A binder for the flagellar secretion chaperone FliSB of Pseudomonas aeruginosa faced a site of mixed chemistry. Its helices presented aliphatic side chains, which are best shielded from water, next to charged groups, which are costly to bury without a partner, and glycines, which leave the backbone exposed. The problem was to complement this surface with a 63-residue minibinder.

Target sequence: MYAMKAMKQYQQVSIEAQVSDANPHRLIQLLMQGGLERLAQARGAMEREQIPEKGILIGKAIGIIGGLREALDSERGGELAGNLDRLYEYMIARLVEANTSNDTSLLDEVSALLLEVKSGWDGISH

Starting binder sequence: MTFREAVRLFKSENPNPGNLSIEEVKEYFKEMREEEPEELEDFDDDDELIFYLLLMASAQLSQ

Backbone model:
């Protein structure tokens, strides 16, 4: 019990230090990770029929993807950024549908897409 | 309140948000919880870190 509490406190402090010193590439990595975590939590809540919790978690994921769209427009520009922005827009629309239909397959689709985007982002030399 | 709405509100009240530390942003949320607890009822410590990330990303856009 004591060791688990100390480990959680250590993890929280480590995340805050990463955020405080993060360069733009790292900020985007952390946002994508946060989105994936909220999507996983929403999936679990949906499976357990915890509808209010599921809606909150999906809403948080939508907000995070919206933020990724804003960061993308500033950082990249050009046609490649436009294609990724369209993908983010699609992901948000699928999340709205997942929320109304309570369809976990739509959450799985968006999670897979975001993971692919994150994998590409993680592979960028910086 | 959504993360994007929180960022917009915070920026309207703080003209140079990119110069703030994570501790200053956490203090803002602490004060808001005391004054408007229903607005942040669904935010936990991990969500506050996500809000800070969104704020920093938005501030880099405004440069």
């Amino acid at each position: 019990m004591y060791a688990m509490k100390a480990m959680k406190q250590y993890q929280q402090v480590s995340i805050e230090a990463q955020v405080s010193d993060a360069n733009p590439h790292r900020l985007i990595q952390l946002l994508m990770q946060g989105g994936l975590e909220r999507l996983a939590q929403a999936r679990g809540a949906m499976e357990r029929e915890q509808i209010p919790e599921k809606g909150i978690l999906i809403g948080k994921a939508i907000g995070i993807i919206g933020g990724l769209r804003e960061a993308l427009d500033s950082e990249r520009g050009g046609e490649l950024a436009g294609n990724l922005d369209r993908l983010y827009e699609y992901m948000i629309a699928r999340l709205v549908e997942a929320n109304t239909s309570n369809d976990t397959s739509l959450l799985d689709e968006v999670s897979a897409l975001l993971l692919e985007v994150k994998s590409g982002w993680d592979g960028i030399s910086h | 309140m959504t993360f994007r709405e929180a960022v917009r509100l915070f920026k309207s009240e703080n003209p140079n948000p990119g110069n703030l530390s994570i501790e200053e942003v956490k203090e803002y949320f602490k004060e808001m919880r005391e004054e408007e607890p229903e607005e942040l009822e669904d935010f936990d410590d991990d969500d506050e870190l996500i809000f800070y990330l969104l704020l920093m990303a938005s501030a880099q856009l405004s440069q």

Nothing was measured experimentally; all structures and binding effects were computational predictions. Each variant was made from the best design so far, called the incumbent, and compared with it.

The first variant carried Phe10Ile in helix 1 of the binder. The starting design had no reliable placement on the target, so Phe10 had no assignable partners. The substitution was predicted to disfavor binding. The variant was equally undefined in position, leaving no contacts to explain the result, and the starting design was kept.

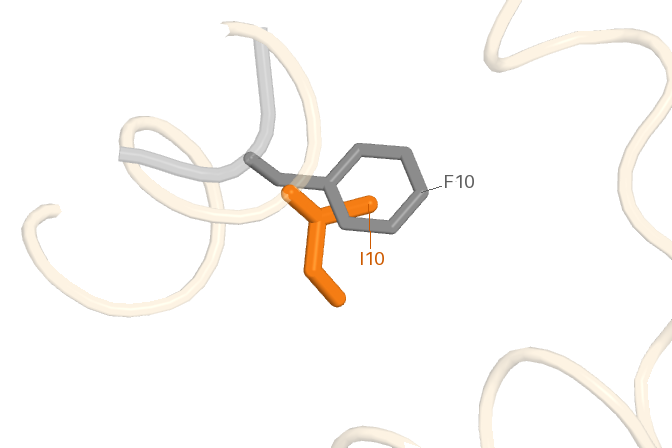
Phe10Ile is shown with the old side chain gray and the new one orange; target residues, blue in these close-ups, were too distant to be drawn. These views use one predicted model apiece and draw its polar contacts as dashes; the description keeps to bonds found in a majority of the models.

Met56Lys/Ala57Leu altered adjacent residues of binder helix 3, again without known partners. Relative to the incumbent, the pair seemed to favor complex formation in the model. A defined complex emerged, with Lys56 against target Leu27 and Leu57 against target Ile28, Leu31 and Ala71. Leucine plausibly filled a hydrophobic space beyond the reach of alanine, while lysine offered its methylene chain, although their contributions were not separated. This variant became the incumbent.

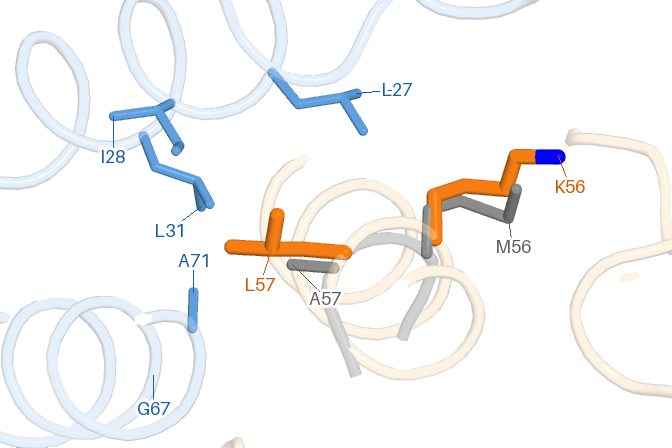
Met56Lys/Ala57Leu is shown with target Leu27, Ile28, Leu31, Gly67 and Ala71.

Leu57Ala/Ala59Ser/Gln60Arg changed that leucine, an alanine with no persistent contact, and a glutamine resting on target Pro24. In the model, these substitutions appeared to leave the binder worse at binding. Its position became uncertain again, as might follow from withdrawing the leucine from its hydrophobic patch, though the other changes may have contributed. The variant was discarded.

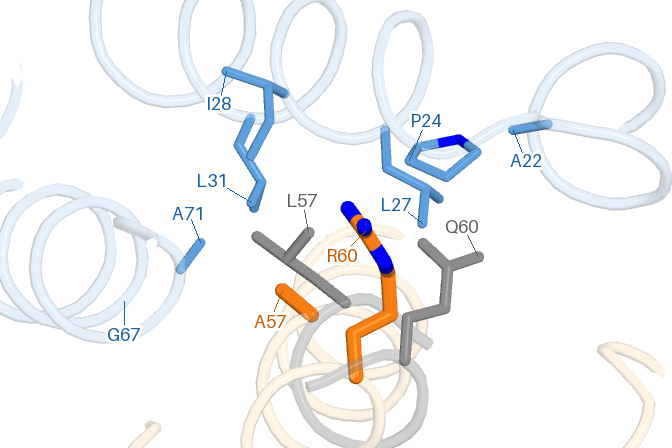
Leu57Ala and Gln60Arg are shown near target Pro24, Leu27, Ile28, Leu31 and Ala71.

Arg4Tyr replaced a helix 1 residue that lay against target Glu70 and formed a salt bridge with it. For this substitution, the computed call was weakened binding. Tyr4 covered target Gly63, Gly66 and Glu70. Elsewhere, binder Lys11 paired with target Glu70, binder Gln60 hydrogen-bonded to the backbone of target Ala22, and binder Leu61 met target Glu75. These added contacts did not explain the decline, though a rigid ring may have suited the position less than a flexible cation. Arg4 was retained.

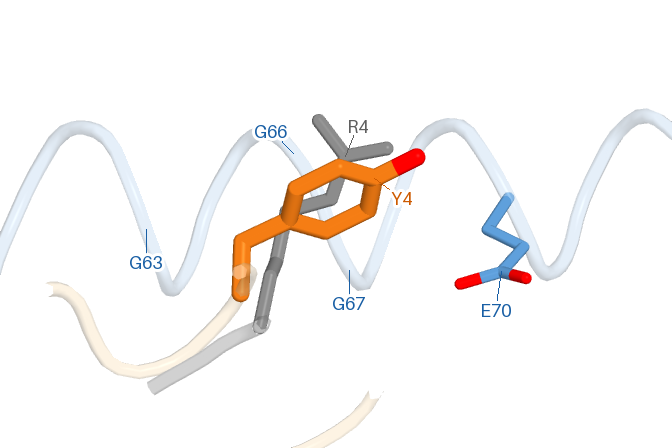
Arg4Tyr is shown beside target Gly63, Gly66, Gly67 and Glu70.

Asp47Gln changed a helix 3 residue that formed salt bridges with target Arg38 and Lys60 and also leaned on that lysine. With this substitution, binding was expected to be far poorer. No dependable complex remained. A neutral amide can form hydrogen bonds but cannot balance neighboring positive charges, so the lost carboxylate was the likely cause, perhaps compounded by the longer side chain. The incumbent stood.

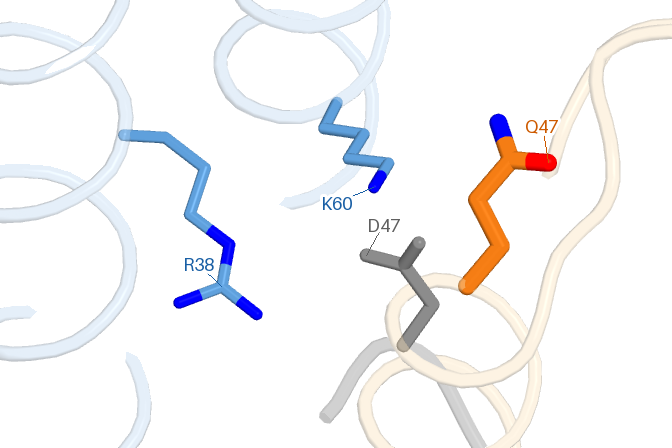
Asp47Gln is shown with target Arg38 and Lys60.

Leu49Glu/Gln60Tyr replaced helix 3 residues touching target Val19 and Pro24, respectively. These substitutions within the binding region were predicted to favor binding. Glu49 now lay against target Ile15, Tyr60 stayed on Pro24, and a salt bridge between binder Lys26 and target Glu16 disappeared. Aromatic rings often stack well on proline, which offered one explanation, but neither change was tested alone. Both were carried forward.

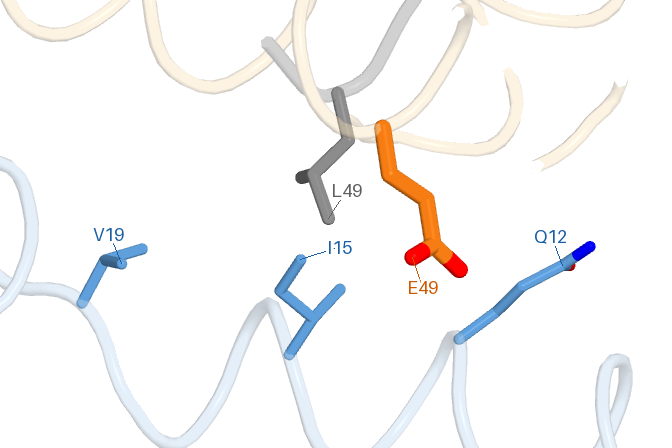
Leu49Glu is shown with target Gln12, Ile15 and Val19.

Ile22Asn/Asp47Ala/Leu57Val spanned the interface. Ile22, in helix 2, had met target Glu16 through packing and a backbone hydrogen bond, Asp47 had paired with target Arg38 and Lys60, and Leu57 had touched target Ile28 and Ala71. Relative to the incumbent, the combination seemed to disfavor the modelled complex strongly. The binder could no longer be placed, and the variant was dropped. Losing the charge at position 47 was a likely contributor, given Asp47Gln, and the other changes also removed nonpolar surface.

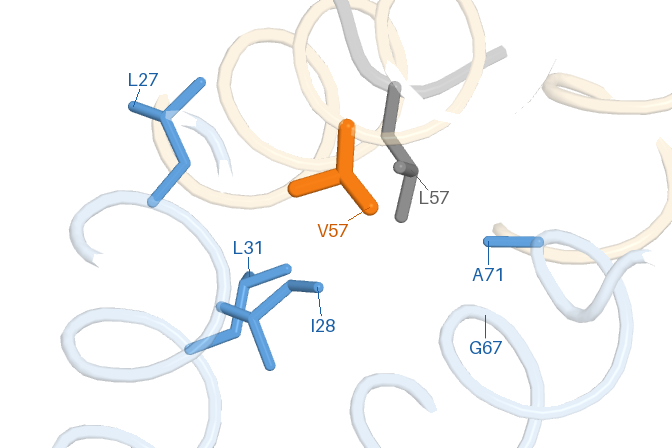
Leu57Val is shown among target Leu27, Ile28, Leu31, Gly67 and Ala71.

Arg4Lys exchanged the arginine paired with target Glu70 for another cation. In the model, it appeared to leave the binder slightly better at binding. Lys4 made no lasting target contact, suggesting that the salt bridge was dispensable, as exposed ion pairs often are. The contacts gave no reason for the small gain, but Lys4 entered the incumbent.

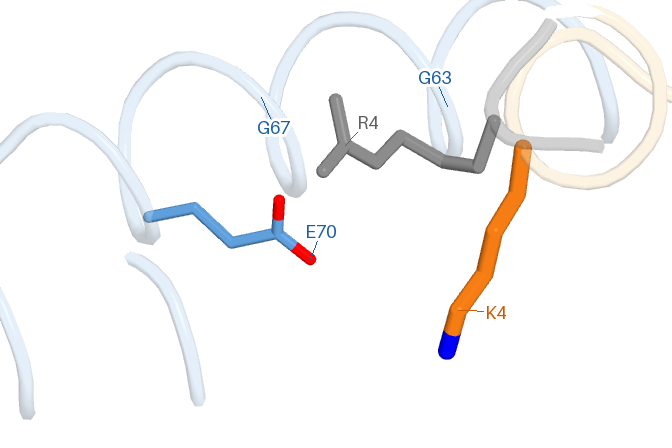
Arg4Lys is shown near target Gly63, Gly67 and Glu70.

Phe3Asp/Ile22His/Glu23Tyr replaced a helix 1 ring lying on target Lys60, Gly63 and Ile64, the isoleucine touching target Glu16, and a glutamate close to that same acid. The computed call was greatly weakened binding. No trustworthy arrangement was found. Any relief of charge repulsion at position 23 was apparently outweighed, perhaps because aspartate could not replace a flat, nonpolar ring over the glycine. None of these changes was kept.

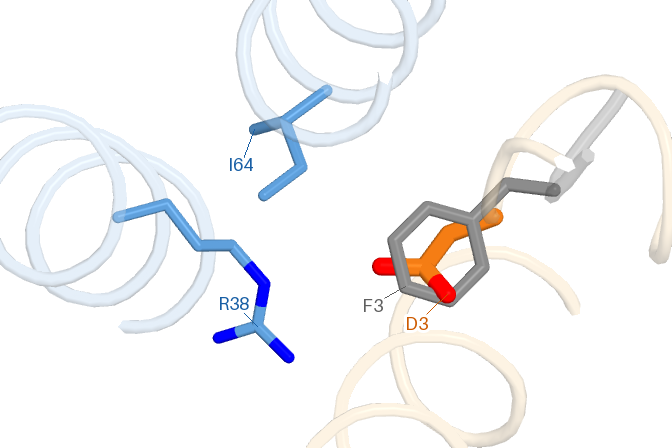
Phe3Asp is shown with target Arg38 and Ile64, the old binder overlaid on the new pose.

Lys11Gln/Lys30Asn/Glu36Lys involved binder residues in helix 1, helix 2 and a loop, none in regular contact with the target. With these substitutions, predicted binding was comparable. The new side chains also stayed clear of the target, which probably explained the indifference, although binder Ile22 and Leu57 picked up contacts with target Ile15 and Pro24, respectively. The incumbent was unchanged.

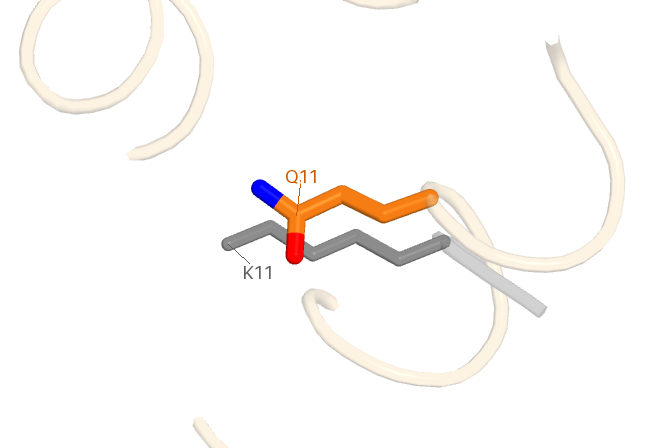
Lys11Gln is shown with no target residue near enough to draw.

Glu49Tyr/Tyr60Leu revisited the residues on target Ile15 and Pro24. This pair within the binding region was predicted to disfavor binding strongly. Tyr49 touched target Gln12, Ile15 and Glu16, hydrogen-bonding to the last, and Leu60 remained on Pro24. Binder Lys26 regained its salt bridge, and binder Asp45 and Asp46 reached Gln12, but Lys56 and Leu57 both left target Leu27. Gains at one end of helix 3 may have cost more valuable packing at the other. The variant was set aside.

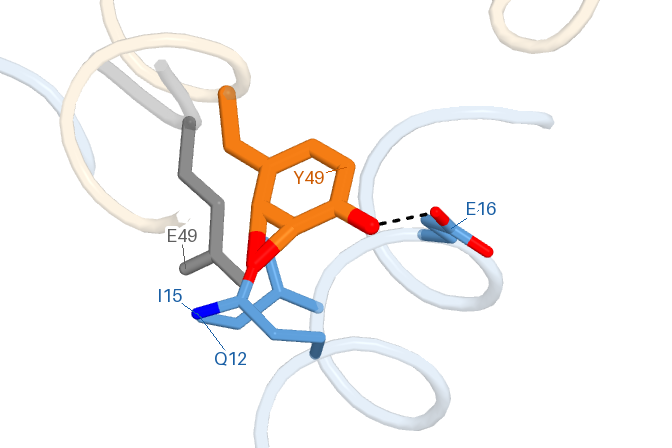
Glu49Tyr is shown with target Gln12, Ile15 and Glu16.

Ile50Trp/Leu57Tyr put aromatic residues where Ile50 had met target Arg38 and Ile64, and where Leu57 had met target Leu27, Ile28 and Ala71. Relative to the incumbent, complex formation seemed far less favorable in the prediction. The binder had no settled position, possibly because the rings were too large for spaces that had accommodated aliphatic side chains. Neither was adopted.

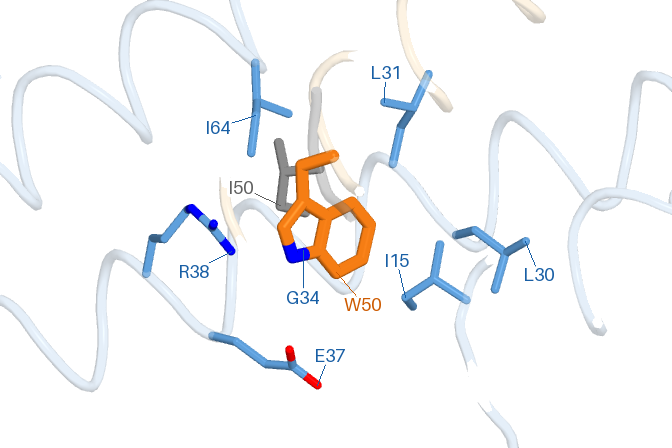
Ile50Trp is shown amid target Ile15, Leu30, Leu31, Gly34, Arg38 and Ile64.

Asp46Tyr/Ile50Gln changed an aspartate that only grazed target Arg38, together with the isoleucine on Arg38 and Ile64. In the model, the pair appeared to leave the binder much worse at binding. New contacts could not be assigned with confidence. Together with the preceding variant, this suggested that position 50 preferred a nonpolar residue of moderate size, though neither case isolated it. The incumbent remained.

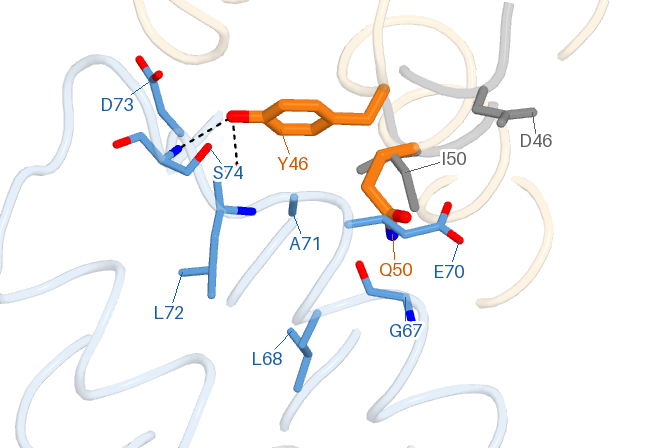
Asp46Tyr/Ile50Gln is shown near target Gly67, Glu70, Ala71 and Ser74, the old binder overlaid on the new pose.

Ile22Leu/Glu34Arg/Glu36Lys altered the isoleucine against target Glu16 and two binder glutamates without stable target partners. The computed call was slightly improved binding. The backbone of Leu22 hydrogen-bonded to Glu16, Arg34 and Lys36 found no regular partners, and binder Tyr52 lost contact with target Val19. A small backbone adjustment or the shift in overall charge could have been responsible. All three substitutions were carried forward.

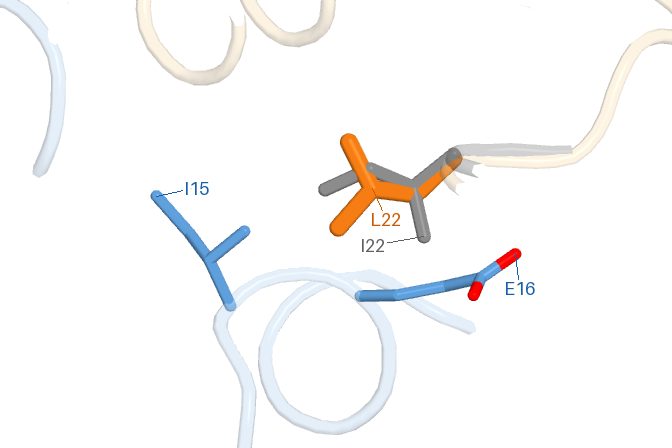
Ile22Leu is shown beside target Ile15 and Glu16.

Leu22Lys/Arg33Lys/Arg34Lys replaced that hydrogen-bonded leucine and two helix 2 arginines that did not engage the target. With these substitutions, binding was expected to be poorer. Lys22 merely brushed target Glu16, binder Glu49 came near the same negative charge, and binder Phe3 left target Gly63. These changes may have outweighed new packing of binder Ile50 on target Leu31 and binder Tyr52 on target Val19. The variant was not kept.

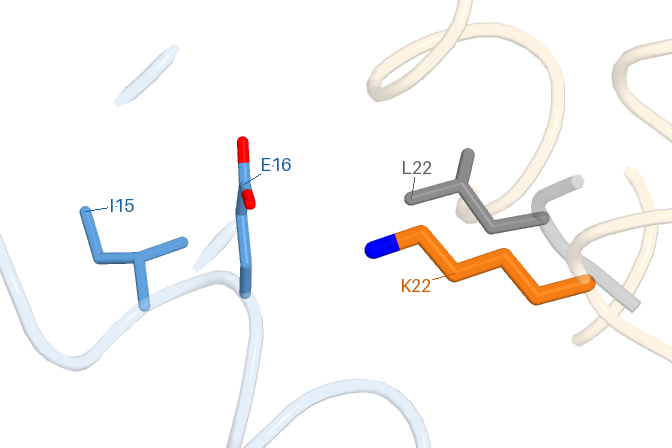
Leu22Lys is shown beside target Ile15 and Glu16.

Phe3Gln/Leu22Lys/Leu53Ile changed the ring on target Lys60, Gly63 and Ile64, the residue bonded to target Glu16, and a helix 3 leucine on target Ile15, Leu30 and Leu31. Together they were predicted to disfavor binding strongly. The binder shifted, with Gln3 keeping only Lys60, Lys22 meeting Ile15, and Ile53 touching target Leu27, Leu30 and Leu31. Binder Thr2 and Lys4 settled on target glycines, while Ile50, Lys56 and Leu57 lost target Arg38, Leu27 and Ile28, respectively. Loss of the ring or altered branching at position 53 may have disturbed the fit. The incumbent was retained.

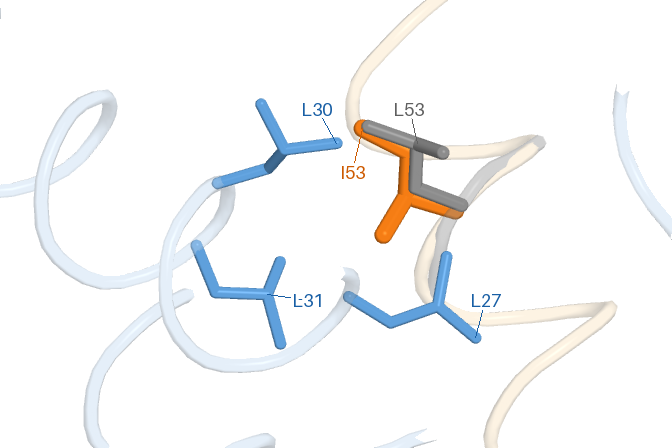
Leu53Ile is shown with target Leu27, Leu30 and Leu31, the old binder overlaid on the new pose.

Arg33Lys/Leu61Ala changed an unengaged arginine and a helix 3 leucine resting on target Ala71 and Ser74. Relative to the incumbent, the pair seemed to leave predicted complex formation essentially unaffected. Ala61 scarcely reached those partners, while binder Leu22 and Tyr52 gained contact with target Ile15, and binder Ile50 with target Leu31. The peripheral leucine either contributed little or its loss was offset. The changes were not adopted.

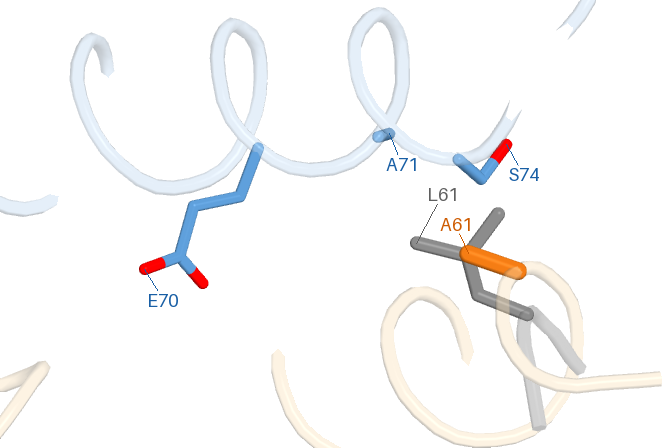
Leu61Ala is shown near target Glu70, Ala71 and Ser74.

The best design overall was therefore Arg4Lys/Ile22Leu/Glu34Arg/Glu36Lys/Leu49Glu/Met56Lys/Ala57Leu/Gln60Tyr. It was predicted to bind far better than the starting design, with moderate confidence in the modelled interface.

Final binder sequence: MTFKEAVRLFKSENPNPGNLSLEEVKEYFKEMRREKPEELEDFDDDDEEIFYLLLKLSAYLSQ

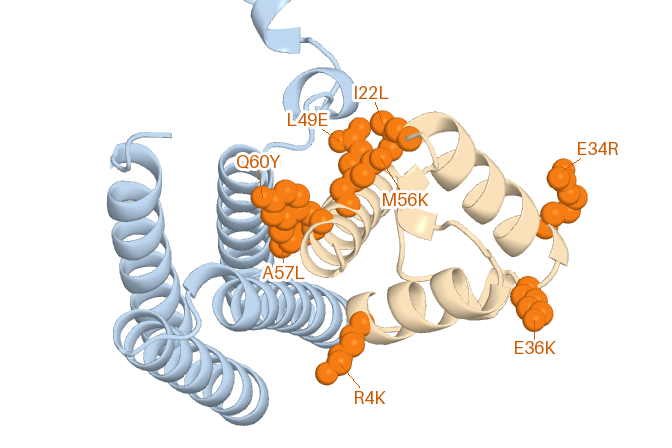
The final complex is shown with the target pale blue, the binder pale orange, and side chains that differ from the start as orange spheres.

The predictions favored a binder whose third helix laid medium-sized aliphatic residues along the target: Ile50 on target Arg38 and Ile64, Leu53 and Leu54 around target Leu31, and Leu57 on target Ile28 and Ala71. The clearest single preference was a carboxylate at binder position 47, facing target Arg38 and Lys60. Evidence from combined substitutions also supported binder Phe3 over target Gly63, Tyr60 on target Pro24, Lys56 along target Leu27, Glu49 by target Ile15, and an aliphatic residue at binder position 22 beside target Glu16.

Binder position 61 and several residues away from the interface tolerated change. The predictions disfavored neutralizing Asp47 or placing tyrosine at position 4, along with variants that removed the ring of Phe3, shortened Leu57, put aromatic bulk at positions 50 and 57, or made position 22 or 50 polar. Extra polar contacts at the rim did not reliably improve predicted binding, and the favored designs preserved the central hydrophobic fit and the charge pairing beside it.